A tyrosine on a loop of the YdhG-like domain-containing protein from a Flavobacteriaceae bacterium was the landmark of this binding site. Nearby strands added a leucine, another tyrosine and an asparagine, with charged residues around them. The binder was a nanobody, numbered here sequentially along its chain. Nothing was tested at the bench: all structures and changes in binding were computed.

Target sequence: MLTSASFDELLELTEEHLKPILMGLRQLILAQDPQACEVVRLGDRAASYGIGPKRMSEAYVYILPYTNWVNLGFYQGVKFLEHSQLLEGNGKRLRHIKIRTIAQLQDEELKRLLDIAIIERKAALKL

Starting nanobody: QVQLVESGGGLVQAGGSLRLSCAASGRTLSTNTMAWFRQAPGKEREFVAAVTDSDETNYADSVKGRFTISRDNAKNTVFLQMNSLKPEDTAVYYCAALPFDADTVTTEGVAYWGQGTQVTVSS

Predicted starting complex, target first:
Amino acid sequence: MLTSASFDELLELTEEHLKPILMGLRQLILAQDPQACEVVRLGDRAASYGIGPKRMSEAYVYILPYTNWVNLGFYQGVKFLEHSQLLEGNGKRLRHIKIRTIAQLQDEELKRLLDIAIIERKAALKL
Amino acid sequence: QVQLVESGGGLVQAGGSLRLSCAASGRTLSTNTMAWFRQAPGKEREFVAAVTDSDETNYADSVKGRFTISRDNAKNTVFLQMNSLKPEDTAVYYCAALPFDADTVTTEGVAYWGQGTQVTVSS
């Protein structure tokens, strides 16, 4: 049986000390939206989460492990700059937060930004 | 898995030219920023050149005007044309792919490294 890209495959690419962070971010996202469509793209080194499987129009966040941090990325992040000072990046729409420690997962700001991002994408898609 | 394989290195006289190639396999990297780094003996790996998914290029000051990075997405390949080579250019040259959301081109931000190819410039 052939398998498609899975979250475990992304974990295999992730540094050992970052695996708890990647798993914790996944758990946080799925707790906020149990119906999230998770798509793992190994070429992007990321898992995306959305209303549907399309990255360009349906996804609201992604998680992407670097060597020393995990990005929690916001596909429409430029829209949320008024809501948080945590957002970084210089892309046209994308912004991210660098998660370096497990303790950062307790920051209520992350949950709030996730809620905002989920709501924004549902509204954009008339859901 | 993504693999990056460099070729085209070798020994060349000062003032000469070499063209390095980096073939990617396992996945198309057309949306990635692609870069070349180099590491001379006893030194840290340093940035040389980068090209974005929109073909914007950036170069280290030490190579500007002499080196040209380019990409051929149809062949999933990145090139580094190196002209007017100097003995100071002697190093192992590494191809690198960075994630789509990378702000800067740094070794810490590299997702995939090639194995490296040796360039030796004799005086």

That loop tyrosine was target Tyr66, and the nanobody met it mainly through Pro99, Asp101 and Ala102 of its CDR3 loop. Each trial made substitutions in the current lead, initially this starting design.

Trial 1 was Pro99Leu + Gly109Ile, both in CDR3. The proline had rested on target Leu64 and Tyr66, while the glycine only grazed Tyr66. The result was a large predicted loss. The variant could not be placed reliably on the target, perhaps because larger, branched side chains crowded the tyrosine.

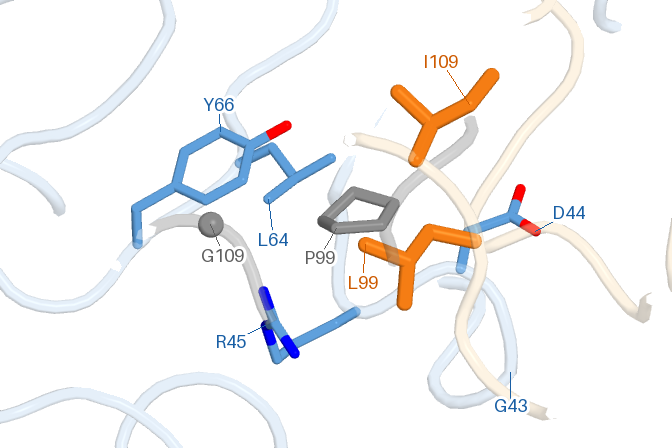
Pro99Leu + Gly109Ile near target Arg45, Leu64 and Tyr66, with old side chains in gray, new ones in orange and target residues in blue. The close-ups each come from a single predicted structure, whose polar contacts are dashed; some don't hold up in repeat predictions, and the text doesn't count them.

Trial 2 made Phe100Lys + Asp101Phe. Binder Phe100 had packed against target Asp44, Tyr62, Leu64 and Leu94, and binder Asp101 had hydrogen-bonded to target Tyr62, Tyr66 and Asn71. The pair was expected to reduce affinity sharply. No dependable binding mode emerged, plausibly because a charge had entered a mostly hydrophobic pocket while the neighboring position lost its hydrogen-bond acceptors.

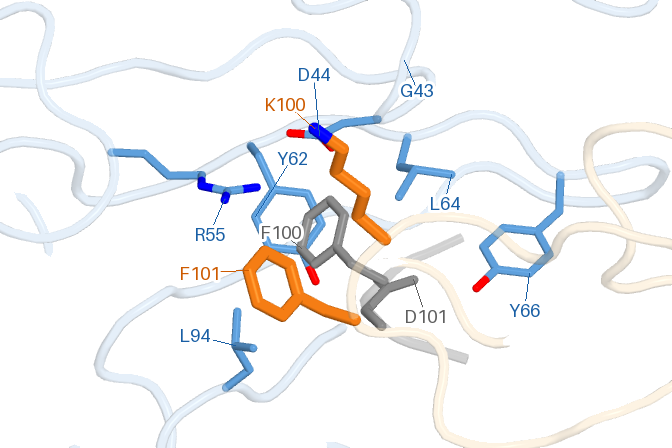
Phe100Lys + Asp101Phe laid onto the earlier design's pose, beside target Tyr62, Leu64, Tyr66 and Leu94.

Trial 3 combined Asn58Tyr + Phe100Pro + Ala102Ser + Thr107Pro. In the binder, Asn58 of CDR2 and Thr107 of CDR3 had made no lasting contact, Phe100 had occupied the pocket, and the Ala102 backbone had hydrogen-bonded to target Tyr66. This was expected to be a far weaker binder. Its position was uncertain, but losing the ring and adding prolines, which restrict the backbone, could have spoiled the fit of CDR3.

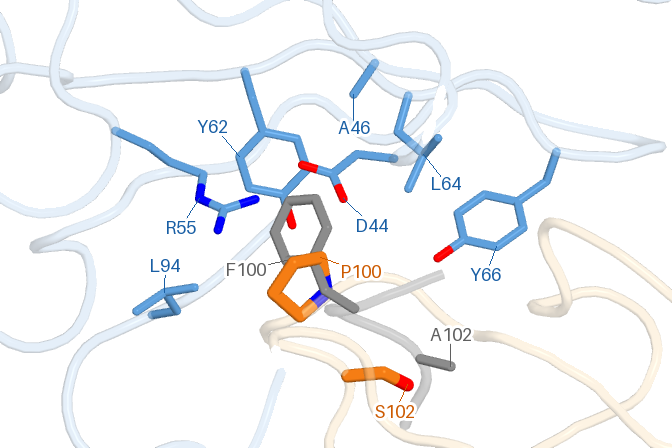
Phe100Pro + Ala102Ser with target Tyr62, Leu64, Tyr66 and Leu94.

In trial 4, Asp101Glu + Asp103Trp changed the hydrogen-bonding aspartate and a nearby one, which had formed a salt bridge with target Lys98 while lying near the like-charged target Glu88. A large predicted loss followed, with no trustworthy contacts to inspect. Glutamate keeps the charge but may have overshot its partners, and tryptophan cannot form a salt bridge.

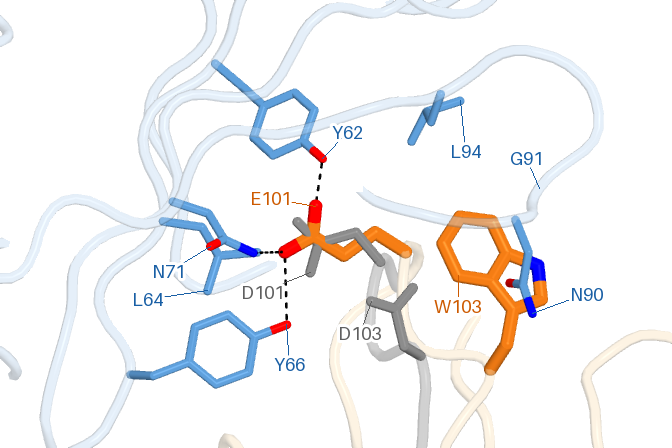
Asp101Glu + Asp103Trp with target Tyr62, Tyr66, Asn71 and Asn90.

Trial 5, Phe100Tyr + Tyr112Leu, altered the pocket ring and a CDR3 tyrosine that had hydrogen-bonded to the backbone of target Leu42. It was expected to reduce affinity greatly, and the modelled complex was unreliable. Burying a hydroxyl can be costly, though losing the aromatic side chain at binder position 112 may also have mattered.

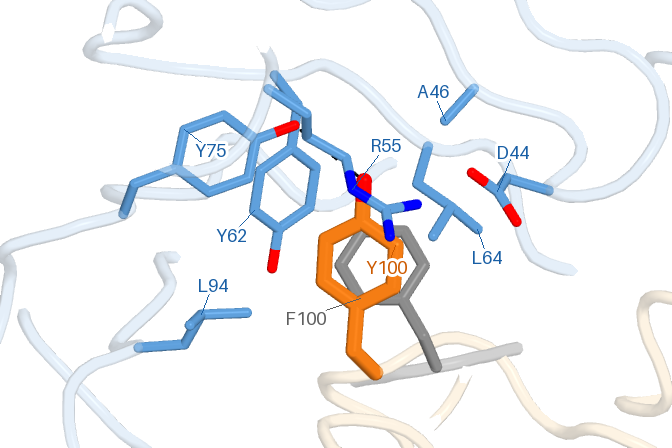
Phe100Tyr among target Asp44, Tyr62, Leu64 and Leu94.

Trial 6 introduced Pro99Arg + Ala111Ser, replacing the proline on target Leu64 and Tyr66 and a CDR3 alanine that brushed target Arg45. The outcome was a predicted loss. The new arginine kept the packing and hydrogen-bonded to the backbone of target Pro65, but it lay near target Arg45, where repulsion probably counted against it. The serine's contact remained faint.

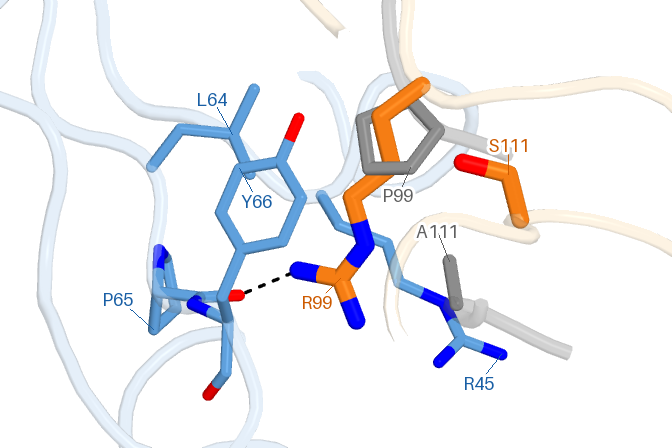
Pro99Arg + Ala111Ser with target Arg45, Leu64, Pro65 and Tyr66.

Trial 7 used Pro99Phe + Phe100Ile, changing neighbors that had both leaned on target Leu64. The variant was expected to be a weaker binder. Its Phe99 spread across target Asp44, Arg45, Leu64 and Tyr66, but its Ile100 reached only target Tyr62 and Leu94. Extra packing next door apparently could not compensate for a less well filled pocket.

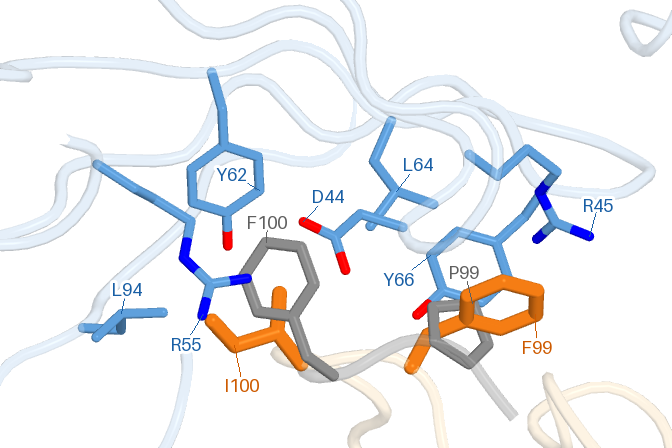
Pro99Phe + Phe100Ile with target Asp44, Arg45, Tyr62, Leu64, Tyr66 and Leu94.

Trial 8 was Glu108Asp + Gly109Ser. This CDR3 glutamate had hydrogen-bonded through its backbone to target Thr67, and the glycine had scarcely reached target Tyr66. Together the substitutions were expected to enhance affinity, and the variant became the current lead. Binder Asp108 kept the backbone bond and packed against target Trp69, while binder Ser109 settled on target Tyr66. A closer fit to these aromatic rings was the likely benefit.

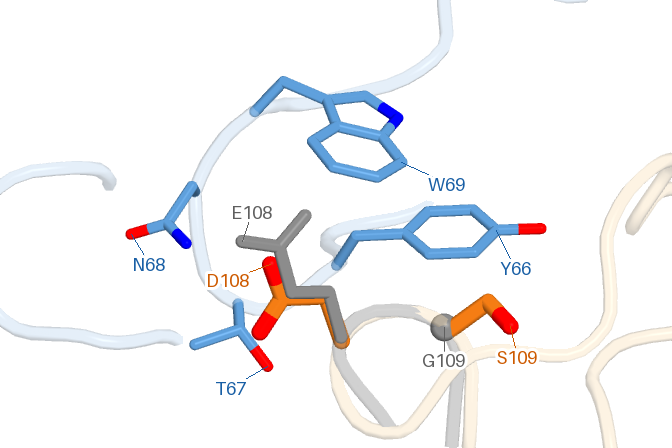
Glu108Asp + Gly109Ser beside target Tyr66, Thr67, Asn68 and Trp69.

Trial 9 applied Phe100Tyr + Asp103Glu to the pocket ring and the aspartate near target Glu88. The predicted loss was large, and no convincing arrangement was found. Both variants carrying Tyr100 had now fared badly, hinting that the pocket disfavored a hydroxyl, although neither tested it alone.

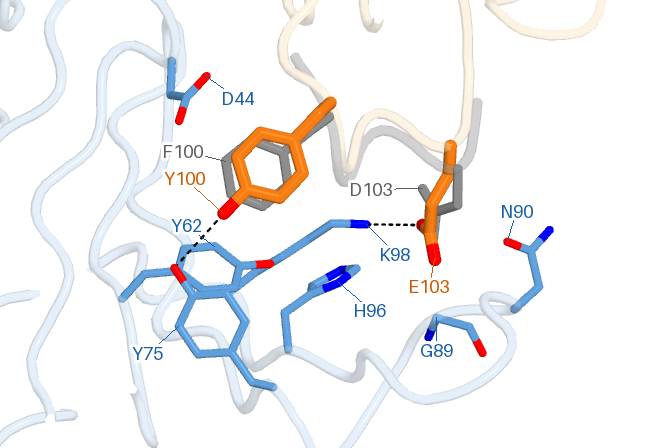
Phe100Tyr + Asp103Glu with target Asp44, Tyr62, His96 and Lys98.

In trial 10, Ala102Ser + Asp108Glu changed residues whose backbones had bonded to target Tyr66 and Thr67, respectively; the aspartate had also touched target Trp69. This was expected to reduce affinity. Both backbone bonds survived, but the glutamate traded the tryptophan contact for a hydrogen bond to target Asn68. That may have been a poor exchange, or the serine may have carried a hidden cost.

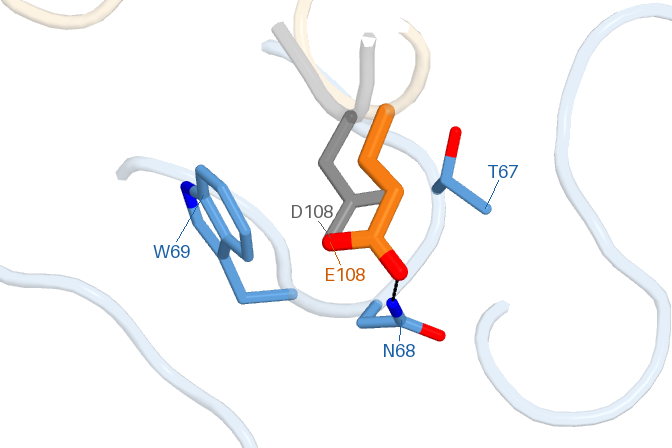
Asp108Glu beside target Thr67, Asn68 and Trp69.

Trial 11 paired Arg27Trp + Pro99Arg. Binder Arg27, in CDR1, had made a salt bridge with target Asp44 and a hydrogen bond to the backbone of target Gly43; the proline had lain on target Leu64 and Tyr66. A much weaker binder was predicted. The tryptophan merely rested on Gly43, the new arginine again approached target Arg45, and binder Asp108 and Ser109 lost their packing. Removing an attraction while adding a repulsion probably compounded the damage.

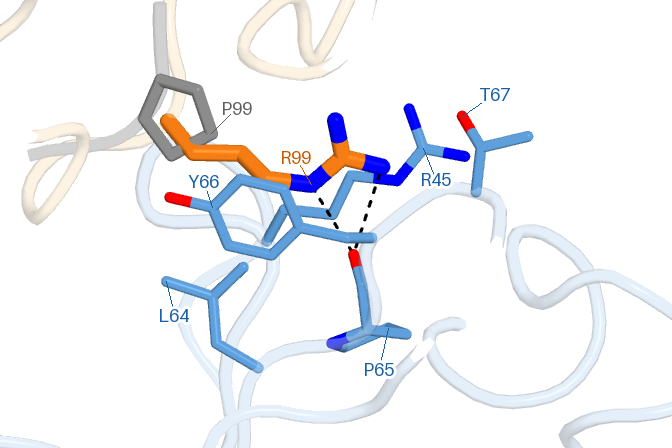
Pro99Arg with target Arg45, Leu64, Pro65 and Tyr66.

Trial 12, Asp103Glu + Ser109Gly, lengthened the acid near target Glu88 and removed the side chain lying on target Tyr66. It gave a predicted loss. The glutamate formed a salt bridge with target Lys98 and contacted target Gly89 and His96, yet stayed close to Glu88, while the glycine hardly met Tyr66. The lost packing may have outweighed the added contacts.

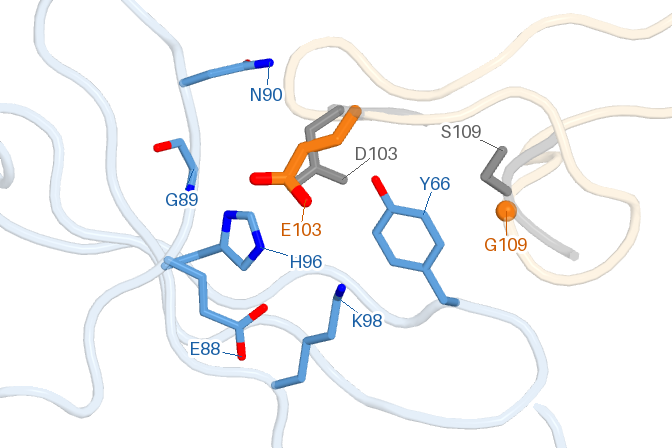
Asp103Glu + Ser109Gly with target Tyr66, Glu88, Gly89, His96 and Lys98.

Trial 13 made Pro99Met + Asp101Tyr + Asp108Tyr + Tyr112Glu. The old residues had spanned the site: the proline on target Leu64 and Tyr66, Asp101 bonded to the target tyrosines and Asn71, Asp108 at target Thr67 and Trp69, and the tyrosine at target Leu42 and Arg45. The set was expected to reduce affinity steeply. The nanobody adopted a different pose, with its Tyr101 against target Met56 and its positions 108 and 112 disengaged, presumably because too many anchors had gone at once.

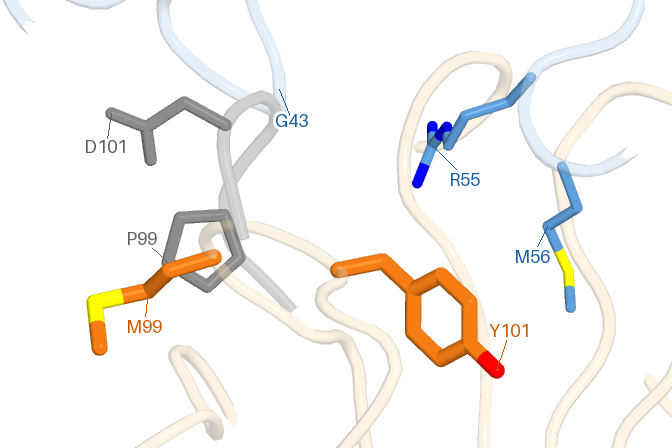
Pro99Met + Asp101Tyr near target Gly43, Arg55 and Met56, with the old binder laid onto the new pose.

Trial 14 combined Leu29Phe + Asn58Lys + Ala102Ser + Asp108Glu. The first two positions, in CDR1 and CDR2, had lacked stable contacts; the others had engaged target Tyr66, Thr67 and Trp69. The variant was expected to bind more weakly. Its Phe29 and Lys58 found no partners, and its Glu108 kept the tryptophan packing but lost the bond to Thr67. The substitutions shared with trial 10 were the likeliest cause, though the contacts changed differently.

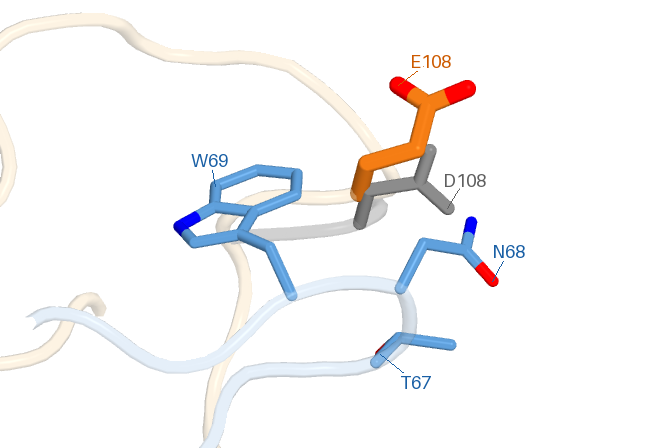
Asp108Glu with target Thr67, Asn68 and Trp69.

Trial 15 was Phe100Pro + Asp108Glu, replacing the pocket ring and the aspartate against target Trp69. It brought a large predicted loss and no credible placement. Since other Glu108 variants had stayed in place, suspicion fell mainly on the proline, which cannot match the reach of a phenyl ring.

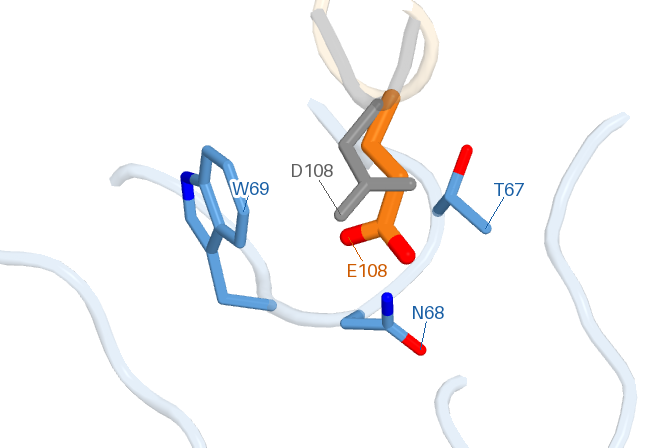
Asp108Glu laid onto the earlier design's pose, near target Thr67, Asn68 and Trp69.

Trial 16 introduced Thr28Ser + Leu29His + Pro99Gly + Tyr112Trp. The CDR1 pair had made no persistent contact, the proline had covered target Leu64 and Tyr66, and the tyrosine had bonded to target Leu42 and leaned on target Arg45. A predicted gain made this the current lead. Binder Trp112 lay across target Gly43, Asp44 and Arg45, while binder Gly99 only skimmed target Tyr66. Elsewhere in the binder, Phe100 reached target Ala46 and the Ala111 backbone bonded to target Arg45, although Ser109 lost its packing. The broader ring and flexible glycine may have let CDR3 reseat, but no substitution could be credited alone.

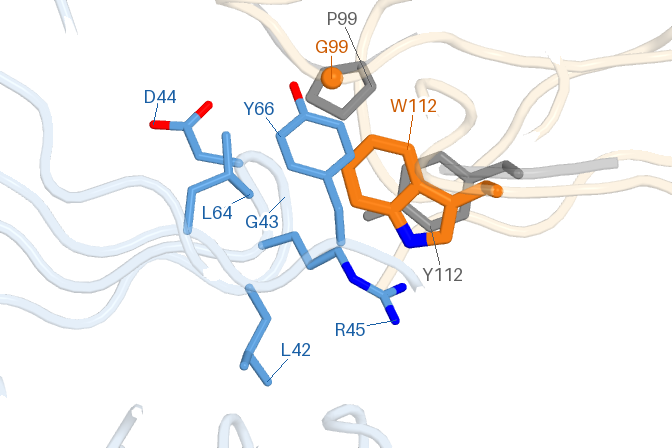
Pro99Gly + Tyr112Trp with target Gly43, Asp44, Arg45, Leu64 and Tyr66.

In trial 17, Thr31Asn + Ala111Ser changed a CDR1 residue with no regular partner and the alanine whose backbone held target Arg45. This was expected to be a stronger binder, and both substitutions were carried forward. The asparagine remained unengaged, the serine kept the backbone bond, and binder Trp112 lost its contact with target Asp44. The contacts did not explain the gain.

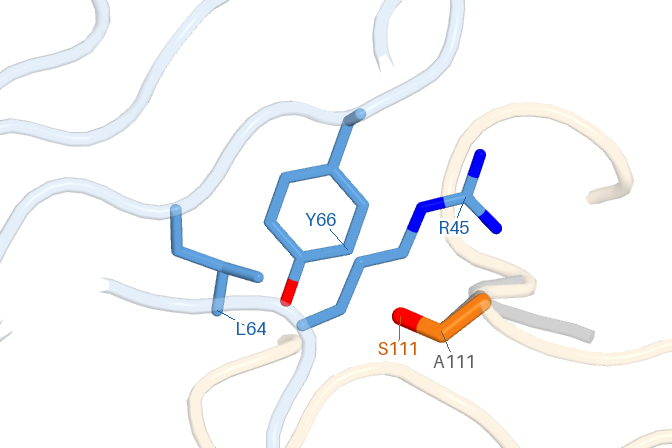
Ala111Ser near target Arg45, Leu64 and Tyr66.

Trial 18 made Asp101Glu + Asp108Leu + Ser109Gly + Ser111Asn. In the binder, Asp101 had bonded to target Tyr62, Tyr66 and Asn71, and Asp108 had bonded to target Asn68 while touching target Trp69. Ser109 had brushed the same loop, and the Ser111 backbone had held target Arg45. The predicted loss was large, leaving the current lead unchanged. The complex was too uncertain to read, but as in trial 4, a longer acid at position 101 may have disrupted closely fitted hydrogen bonds.

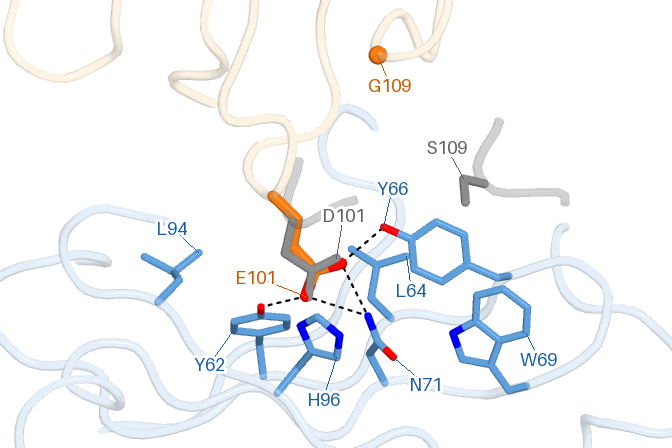
Asp101Glu + Ser109Gly with target Tyr62, Tyr66, Trp69 and Asn71.

The best design overall came from trial 17 and was expected to be a far stronger binder than the start. It carried Thr28Ser + Leu29His + Thr31Asn + Pro99Gly + Glu108Asp + Gly109Ser + Ala111Ser + Tyr112Trp.

Final nanobody: QVQLVESGGGLVQAGGSLRLSCAASGRSHSNNTMAWFRQAPGKEREFVAAVTDSDETNYADSVKGRFTISRDNAKNTVFLQMNSLKPEDTAVYYCAALGFDADTVTTDSVSWWGQGTQVTVSS

Its interface was modelled with confidence. In that structure CDR1 also took part: binder His29, without steady contacts when first introduced, packed against target Arg41, Gly43 and Asp44, and binder Ser30 hydrogen-bonded to target Asp44 and Arg55.

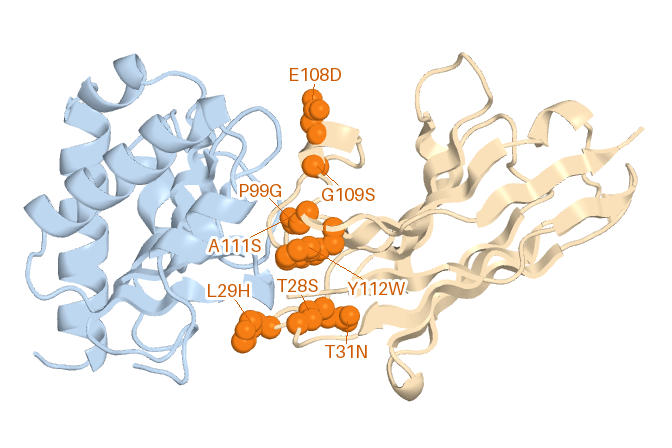
The whole final complex, with the target in pale blue, the binder in pale orange and side chains that differ from the start as orange spheres.

Against this target, the predictions favored a binder built around Phe100 and Asp101: a plain aromatic ring in the pocket lined by target Tyr62, Leu64 and Leu94, and a short acid bonding to target Tyr62, Tyr66 and Asn71. Around that core, they favored binder Asp103 near target Lys98, Asp108 with Ser109 beside target Trp69 and Tyr66, and a broad aromatic residue at binder position 112 against target Arg45. Small residues at binder positions 102 and 111, alanine and serine respectively, supplied backbone hydrogen bonds, and glycine was accepted at position 99.

The predictions disfavored variants that replaced binder Phe100 or Asp101, even conservatively, lengthened the interface aspartates, or put a large side chain at position 99, including a positive one near target Arg45. Because substitutions always came in groups, these preferences remained inferences from combinations.